Designing a minibinder for a ribonuclease P protein

A tyrosine stands out from a helix of the ribonuclease P protein component from Veillonellaceae, offering a broad ring for nonpolar side chains to lie against. Our starting design, a 73-residue helical minibinder, covers that ring and reaches across the neighboring strands. Every structure and binding outcome here comes from computation, and none has been measured.

The target sequence: MYELTKEQRLCKNHEYQLVYRRGKSYVNRRVVLYVLPRSPKQPTRIGFVTGKKIGCAVERNRCRRLMKEVYRLHQFELRDGFDLVLIGRSSLKYAGYKDAEHSILQLFRHARVLKKK

The starting binder: DDHYEIAKGLSSVEDKLAFYEEHKGELIMNLLGDQPDKAAKAFSFLKEEFKADNPEKYAQEIIALDALLELHQ

The binder's second helix gathers Ile28, Met29 and Leu32 around that tyrosine, the target's Tyr20. Its fourth helix lies across the target's Val27, Ile87 and Arg89. Each candidate is compared with its parent, the best design so far, and replaces it only if predicted to bind better.

The first candidate, Glu22→Gln, appears neutral for predicted binding. Glu22, on the binder's second helix, forms a salt bridge with the target's Arg21, whereas uncharged glutamine only grazes it. The charge pair seems to contribute little, as is common near solvent.

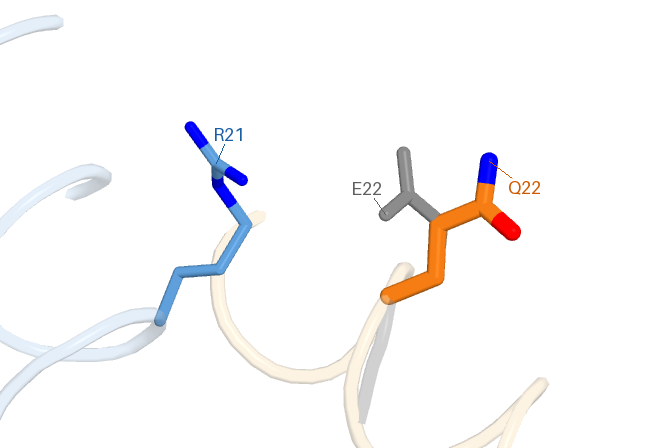
Glu22→Gln is shown with the old side chain in gray, the new one in orange and the target's Arg21 in blue. Each close-up shows one of several predicted models, with close polar atoms joined by dashes; only those that persist from model to model count as bonds in the text.

Glu22→Leu probably leaves the binder holding on just as tightly in the model. Leucine also gives up the salt bridge and hardly meets the target's Arg21, suggesting that this position does not even need to be polar. Glu22 stays.

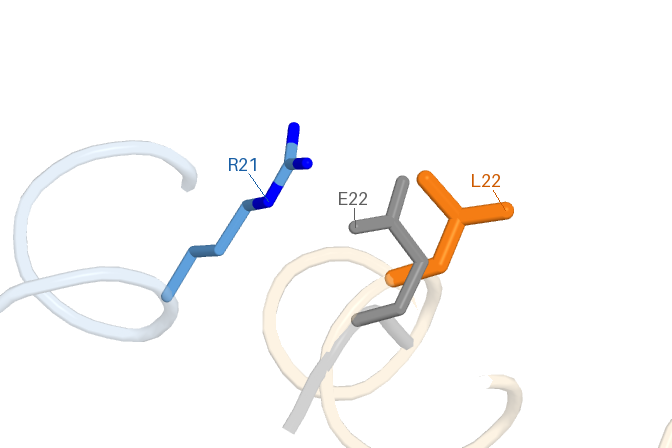
Glu22→Leu is shown beside the target's Arg21.

The computed binding call for Lys24→Ser is a loss. Lys24, also on the binder's second helix, rests against the target's Arg21, while serine only skims that residue and Tyr20. Since lysine and arginine are both positive, the useful feature is probably lysine's long hydrocarbon stem. The parent keeps it.

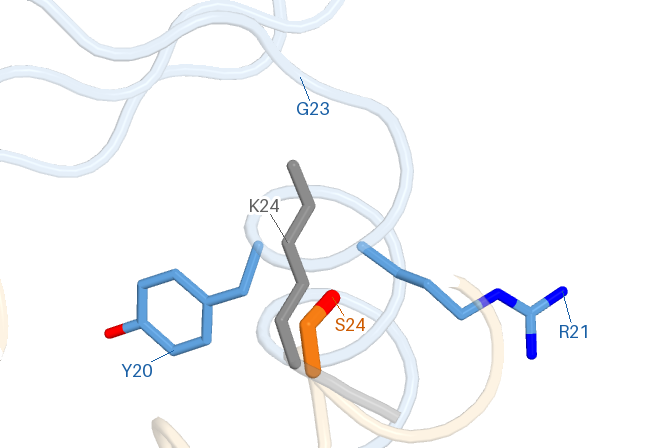
Lys24→Ser is shown with the target's Tyr20, Arg21 and Gly23.

Applied to the parent, Glu26→Met is predicted to be binding-neutral. From the second helix, glutamate scarcely reaches the target's Gln17, and methionine settles against it. The added contact brings no evident benefit, so the edit is not kept.

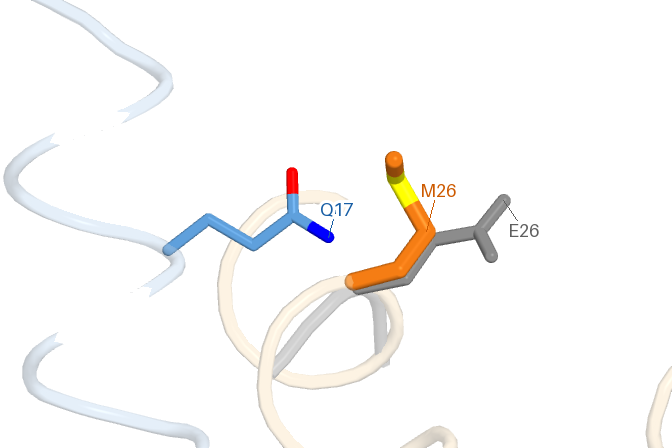
Glu26→Met is shown beside the target's Gln17.

In the predictions, Ala64→Asn appears to be neutral. On the binder's fourth helix, asparagine turns a faint contact with the target's Ser25 into a hydrogen bond. That bond may only repay the cost of taking the amide away from water. The parent is unchanged.

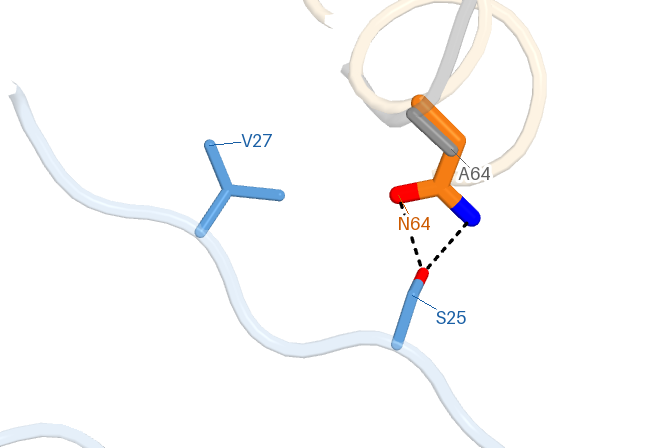
Ala64→Asn is shown with the target's Ser25 and Val27.

Gln73→His is expected to leave binding about as tight as before. This is the binder's last residue, in a loop beyond the fourth helix, and either side chain merely brushes the target's Lys53. Gln73 stays.

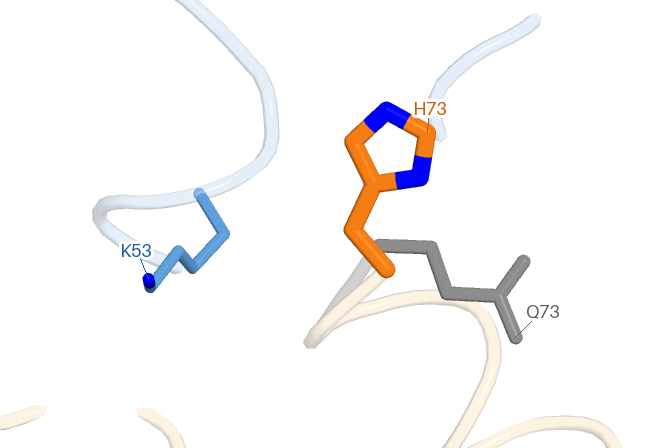
Gln73→His is shown beside the target's Lys53.

For Gly25→Asp, the computed call is a large loss. The binder's Gly25 lies where its second helix passes the target's Gln17, Tyr20 and Arg21, touching them only lightly. With aspartate, the complex has no reliable predicted arrangement. A likely reading is that there is too little room for a carboxylate, even with an arginine nearby.

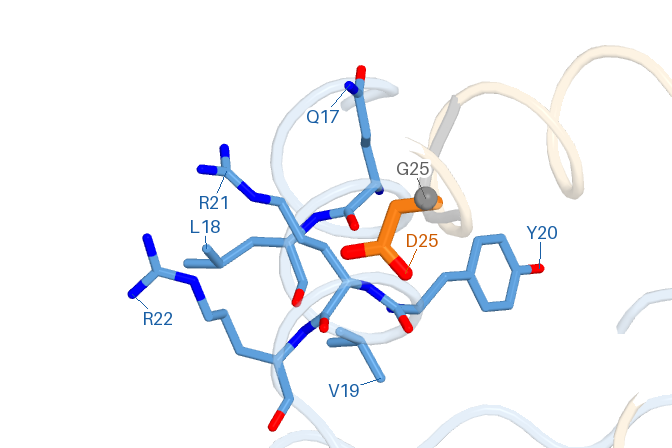
Gly25→Asp is laid onto the earlier design's pose, with the target's Gln17, Leu18, Val19, Tyr20, Arg21 and Arg22.

Made in the same parent, Leu32→Lys is neutral for modelled binding. Leucine on the second helix lies against the target's Tyr20, Val49 and Ile87, and lysine retains only Val49. Elsewhere, the binder's Leu68 meets the target's Tyr34, and the binder's Glu70 gains contact with the target's Lys53 and a hydrogen bond to its Ser90 backbone. The binder's His72 stops leaning on that lysine. These shifts may cancel out, and Leu32 stays.

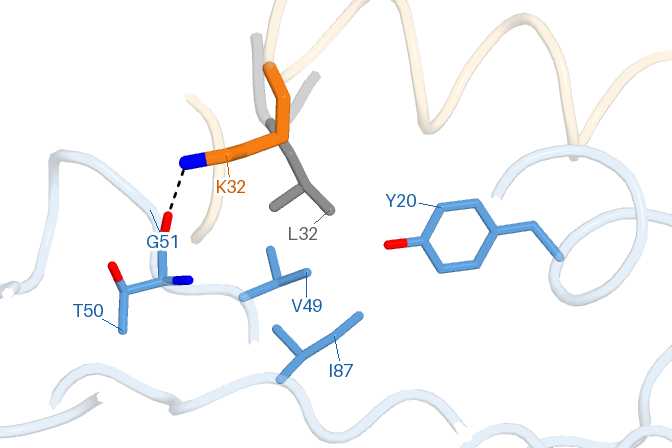
Leu32→Lys is shown with the target's Tyr20, Val49, Thr50, Gly51 and Ile87.

Gly25→Ala appears to make no real difference to predicted binding. The added methyl group nestles against the target's Gln17, Tyr20 and Arg21, which glycine only skirts. There seems to be room for it but no reward, so glycine remains.

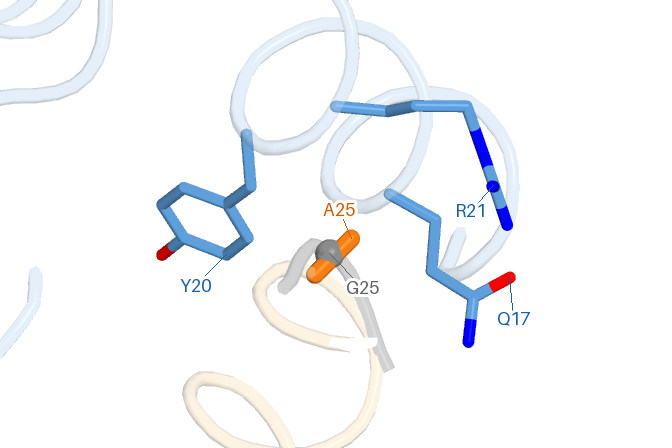
Gly25→Ala is shown with the target's Gln17, Tyr20 and Arg21.

Gly25→Tyr probably leaves the binder holding far less tightly, according to the model. Glycine's light contacts give way to a complex that cannot be placed with confidence. Presumably the ring is too bulky to fit between the binder and target helices, and the edit is dropped.

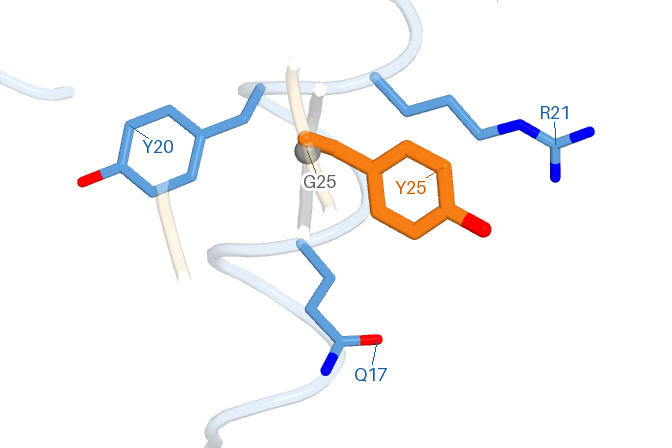
Gly25→Tyr is shown with the target's Gln17, Tyr20 and Arg21.

The predicted binding call for Leu17→Phe is a gain. Neither side chain at this second-helix position makes lasting contact with the target, so the contacts do not explain the result. The larger ring might steady the binder's own fold, though that is conjecture. This candidate becomes the parent.

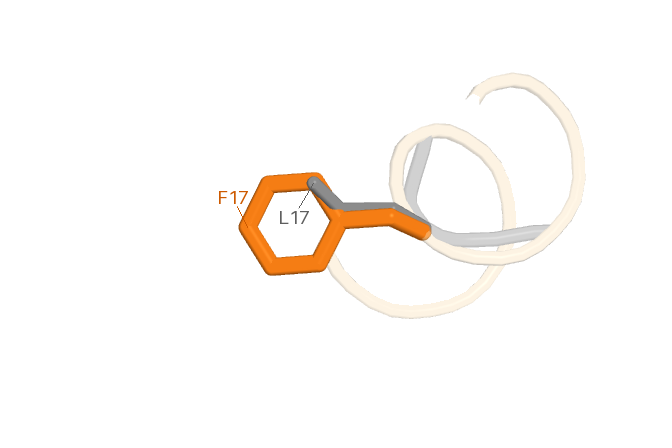
Leu17→Phe is shown with no target residue close enough to be drawn.

Applied to the new parent, Leu32→Arg strongly disfavors computed binding. Arginine still lies against the target's Tyr20 and Val49 and adds a hydrogen bond to that tyrosine, but loses the target's Ile87. The binder's Asp37 and His72 also let go of the target's Lys53. A broad, charged guanidinium group may suit this nonpolar patch poorly. Still, lysine also loses Ile87 and is tolerated in the earlier parent, so neither charge nor that contact alone explains the drop.

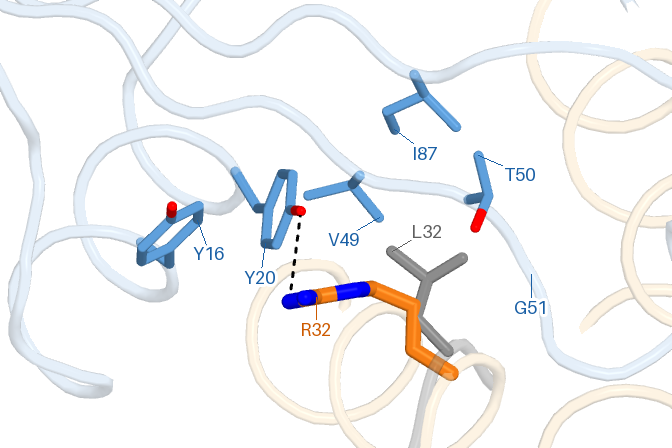
Leu32→Arg is shown with the target's Tyr16, Tyr20, Val49, Thr50, Gly51 and Ile87.

In the model, Gly25→Met appears to compromise binding severely. Where glycine fits beside the target's Gln17, Tyr20 and Arg21, methionine yields no trustworthy complex. Charged, aromatic and flexible nonpolar side chains all fare badly here while alanine passes, which points to size as the problem.

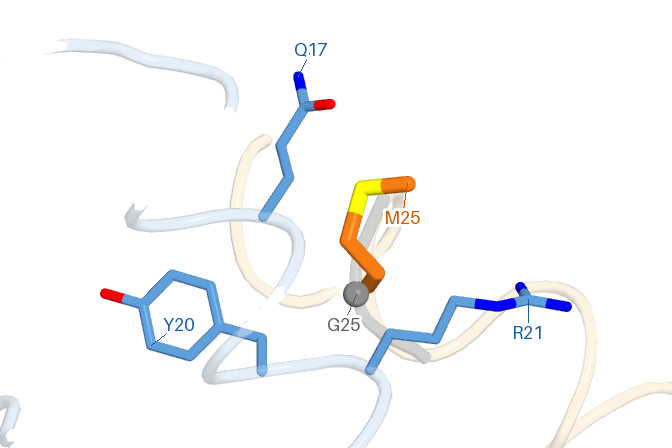
Gly25→Met is shown with the target's Gln17, Tyr20 and Arg21.

Ile28→Trp likely leaves predicted binding just as tight. The binder's isoleucine sits against the target's Tyr20 and Tyr34, and tryptophan keeps the first contact while hydrogen bonding to the second tyrosine. The binder's Leu68 picks up the target's Val32 and Ile87, and the binder's Leu71 trades Ile87 for the target's Lys53, which loses its hydrogen bond with the binder's His72. The interface seems to absorb the ring without profit, so Ile28 stays.

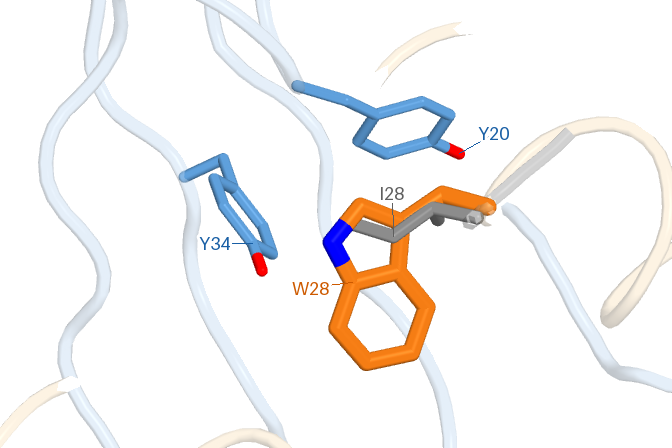
Ile28→Trp is shown with the target's Tyr20 and Tyr34.

For His72→Gln, the modelled binding call is a gain. Histidine, at the end of the binder's fourth helix, leans on the target's Lys53 and hydrogen bonds to it. Glutamine hardly reaches that lysine, and the salt bridge to it from the binder's Asp37 goes too. Lost contacts do not explain an improvement, but they suggest that gripping Lys53 is optional. The edit joins Phe17 in the parent.

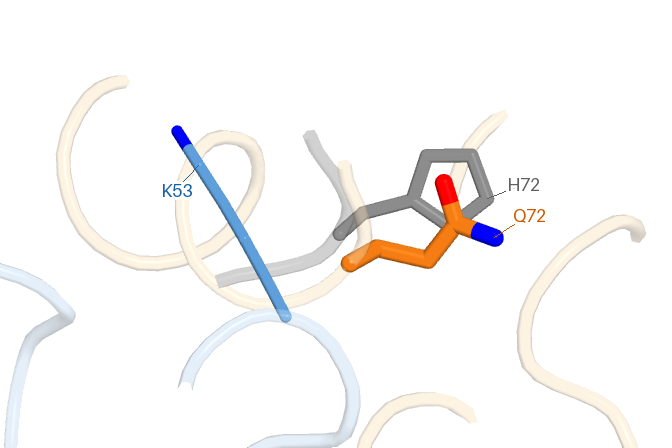
His72→Gln is shown beside the target's Lys53.

Applied to this parent, Ala64→Thr is predicted to favor binding. Alanine only grazes the target's Ser25 and Val27, whereas threonine hydrogen bonds to the serine. The binder's Ala67 also shifts from the target's Val27 to its Arg89. Asparagine bonds to the same serine without benefit in an earlier parent, so threonine's compact shape or the accompanying shift may matter more than the bond itself. Thr64 is carried forward.

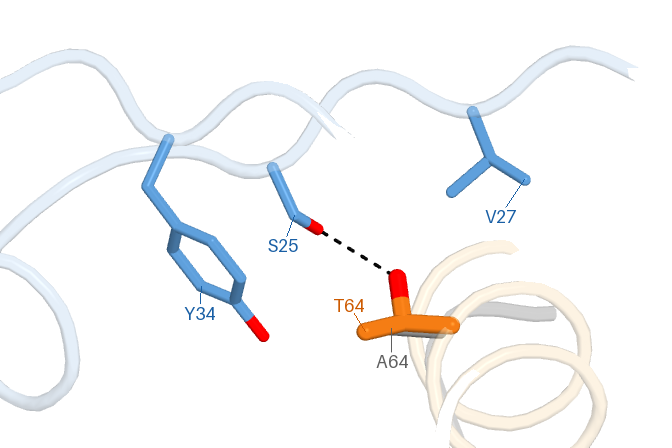
Ala64→Thr is shown with the target's Ser25, Val27 and Tyr34.

Ala67→Glu appears to weaken computed binding sharply. Alanine on the fourth helix sits against the target's Arg89, but glutamate forms no salt bridge there and only brushes the target's Ser25 and Val27. The binder's Ile28, Leu32 and Ile63 lose the target's Tyr34, Tyr20 and Val27, respectively. New contacts with the target's Gly51, Lys53 and Arg89 arise elsewhere on the binder, but apparently cannot replace that packing.

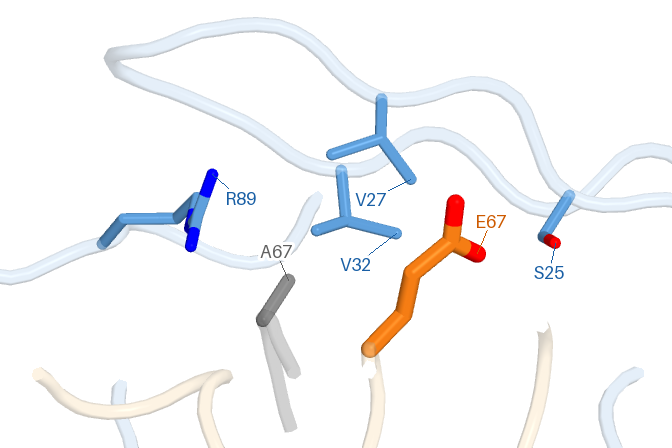
Ala67→Glu is shown with the target's Ser25, Val27, Val32 and Arg89.

Ala67→Ile is expected to leave the binder attached far less tightly. Isoleucine rests on the target's Val27 instead of Arg89. The binder's Ile28 and Ile63 again lose the target's Tyr34 and Val27, and the binder's Thr64 loses its hydrogen bond to the target's Ser25. Similar damage from charged and nonpolar replacements suggests that extra bulk unseats the fourth helix. Ala67 stays.

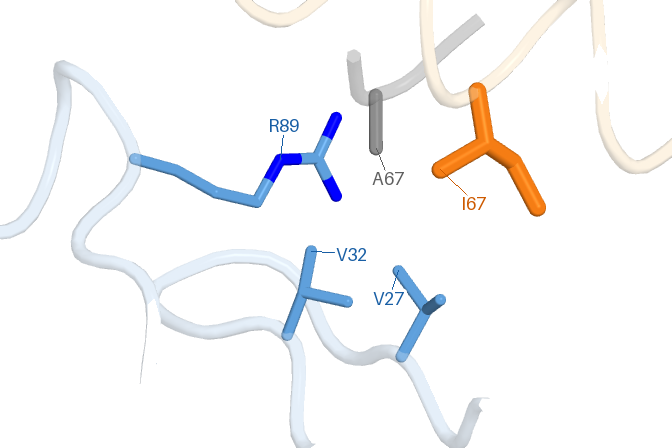
Ala67→Ile is shown with the target's Val27, Val32 and Arg89.

The best design of the series combines Leu17→Phe, Ala64→Thr and His72→Gln. It is predicted to bind far better than the start, and its interface is modelled with confidence.

Its sequence: DDHYEIAKGLSSVEDKFAFYEEHKGELIMNLLGDQPDKAAKAFSFLKEEFKADNPEKYAQEIITLDALLELQQ

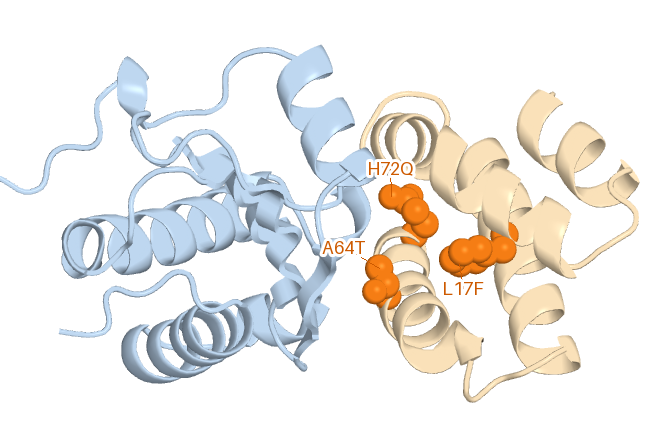
The whole final complex is shown with the target in pale blue, the binder in pale orange and the side chains that differ from the start as orange spheres.

The predictions favor a binder whose second helix surrounds the target's Tyr20 with nonpolar side chains. The binder's Ile28 also reaches the target's Tyr34, its Leu32 reaches the target's Val49, and its Met29, never varied here, extends to the target's Asn13, Tyr16 and Gln17. Beside the target's Arg21, a long lysine at binder position 24 is preferred to serine, while the salt bridge from position 22 looks dispensable.

On the fourth helix, the favored design places Thr64 and Gln60 in hydrogen bonds with the target's Ser25, and the nonpolar Ile63 and Leu71 against the target's Val27 and Ile87. The binder's acidic Glu70 pairs with the target's Arg89 and hydrogen bonds to its Ser90. Phe17 and Gln72 in the binder also improve predicted binding, for reasons the contacts leave open.

The predictions argue against arginine at binder position 32 and, most consistently, against bulk where the binder appears to sit closest to the target. They favor keeping glycine or alanine at position 25 and alanine at position 67.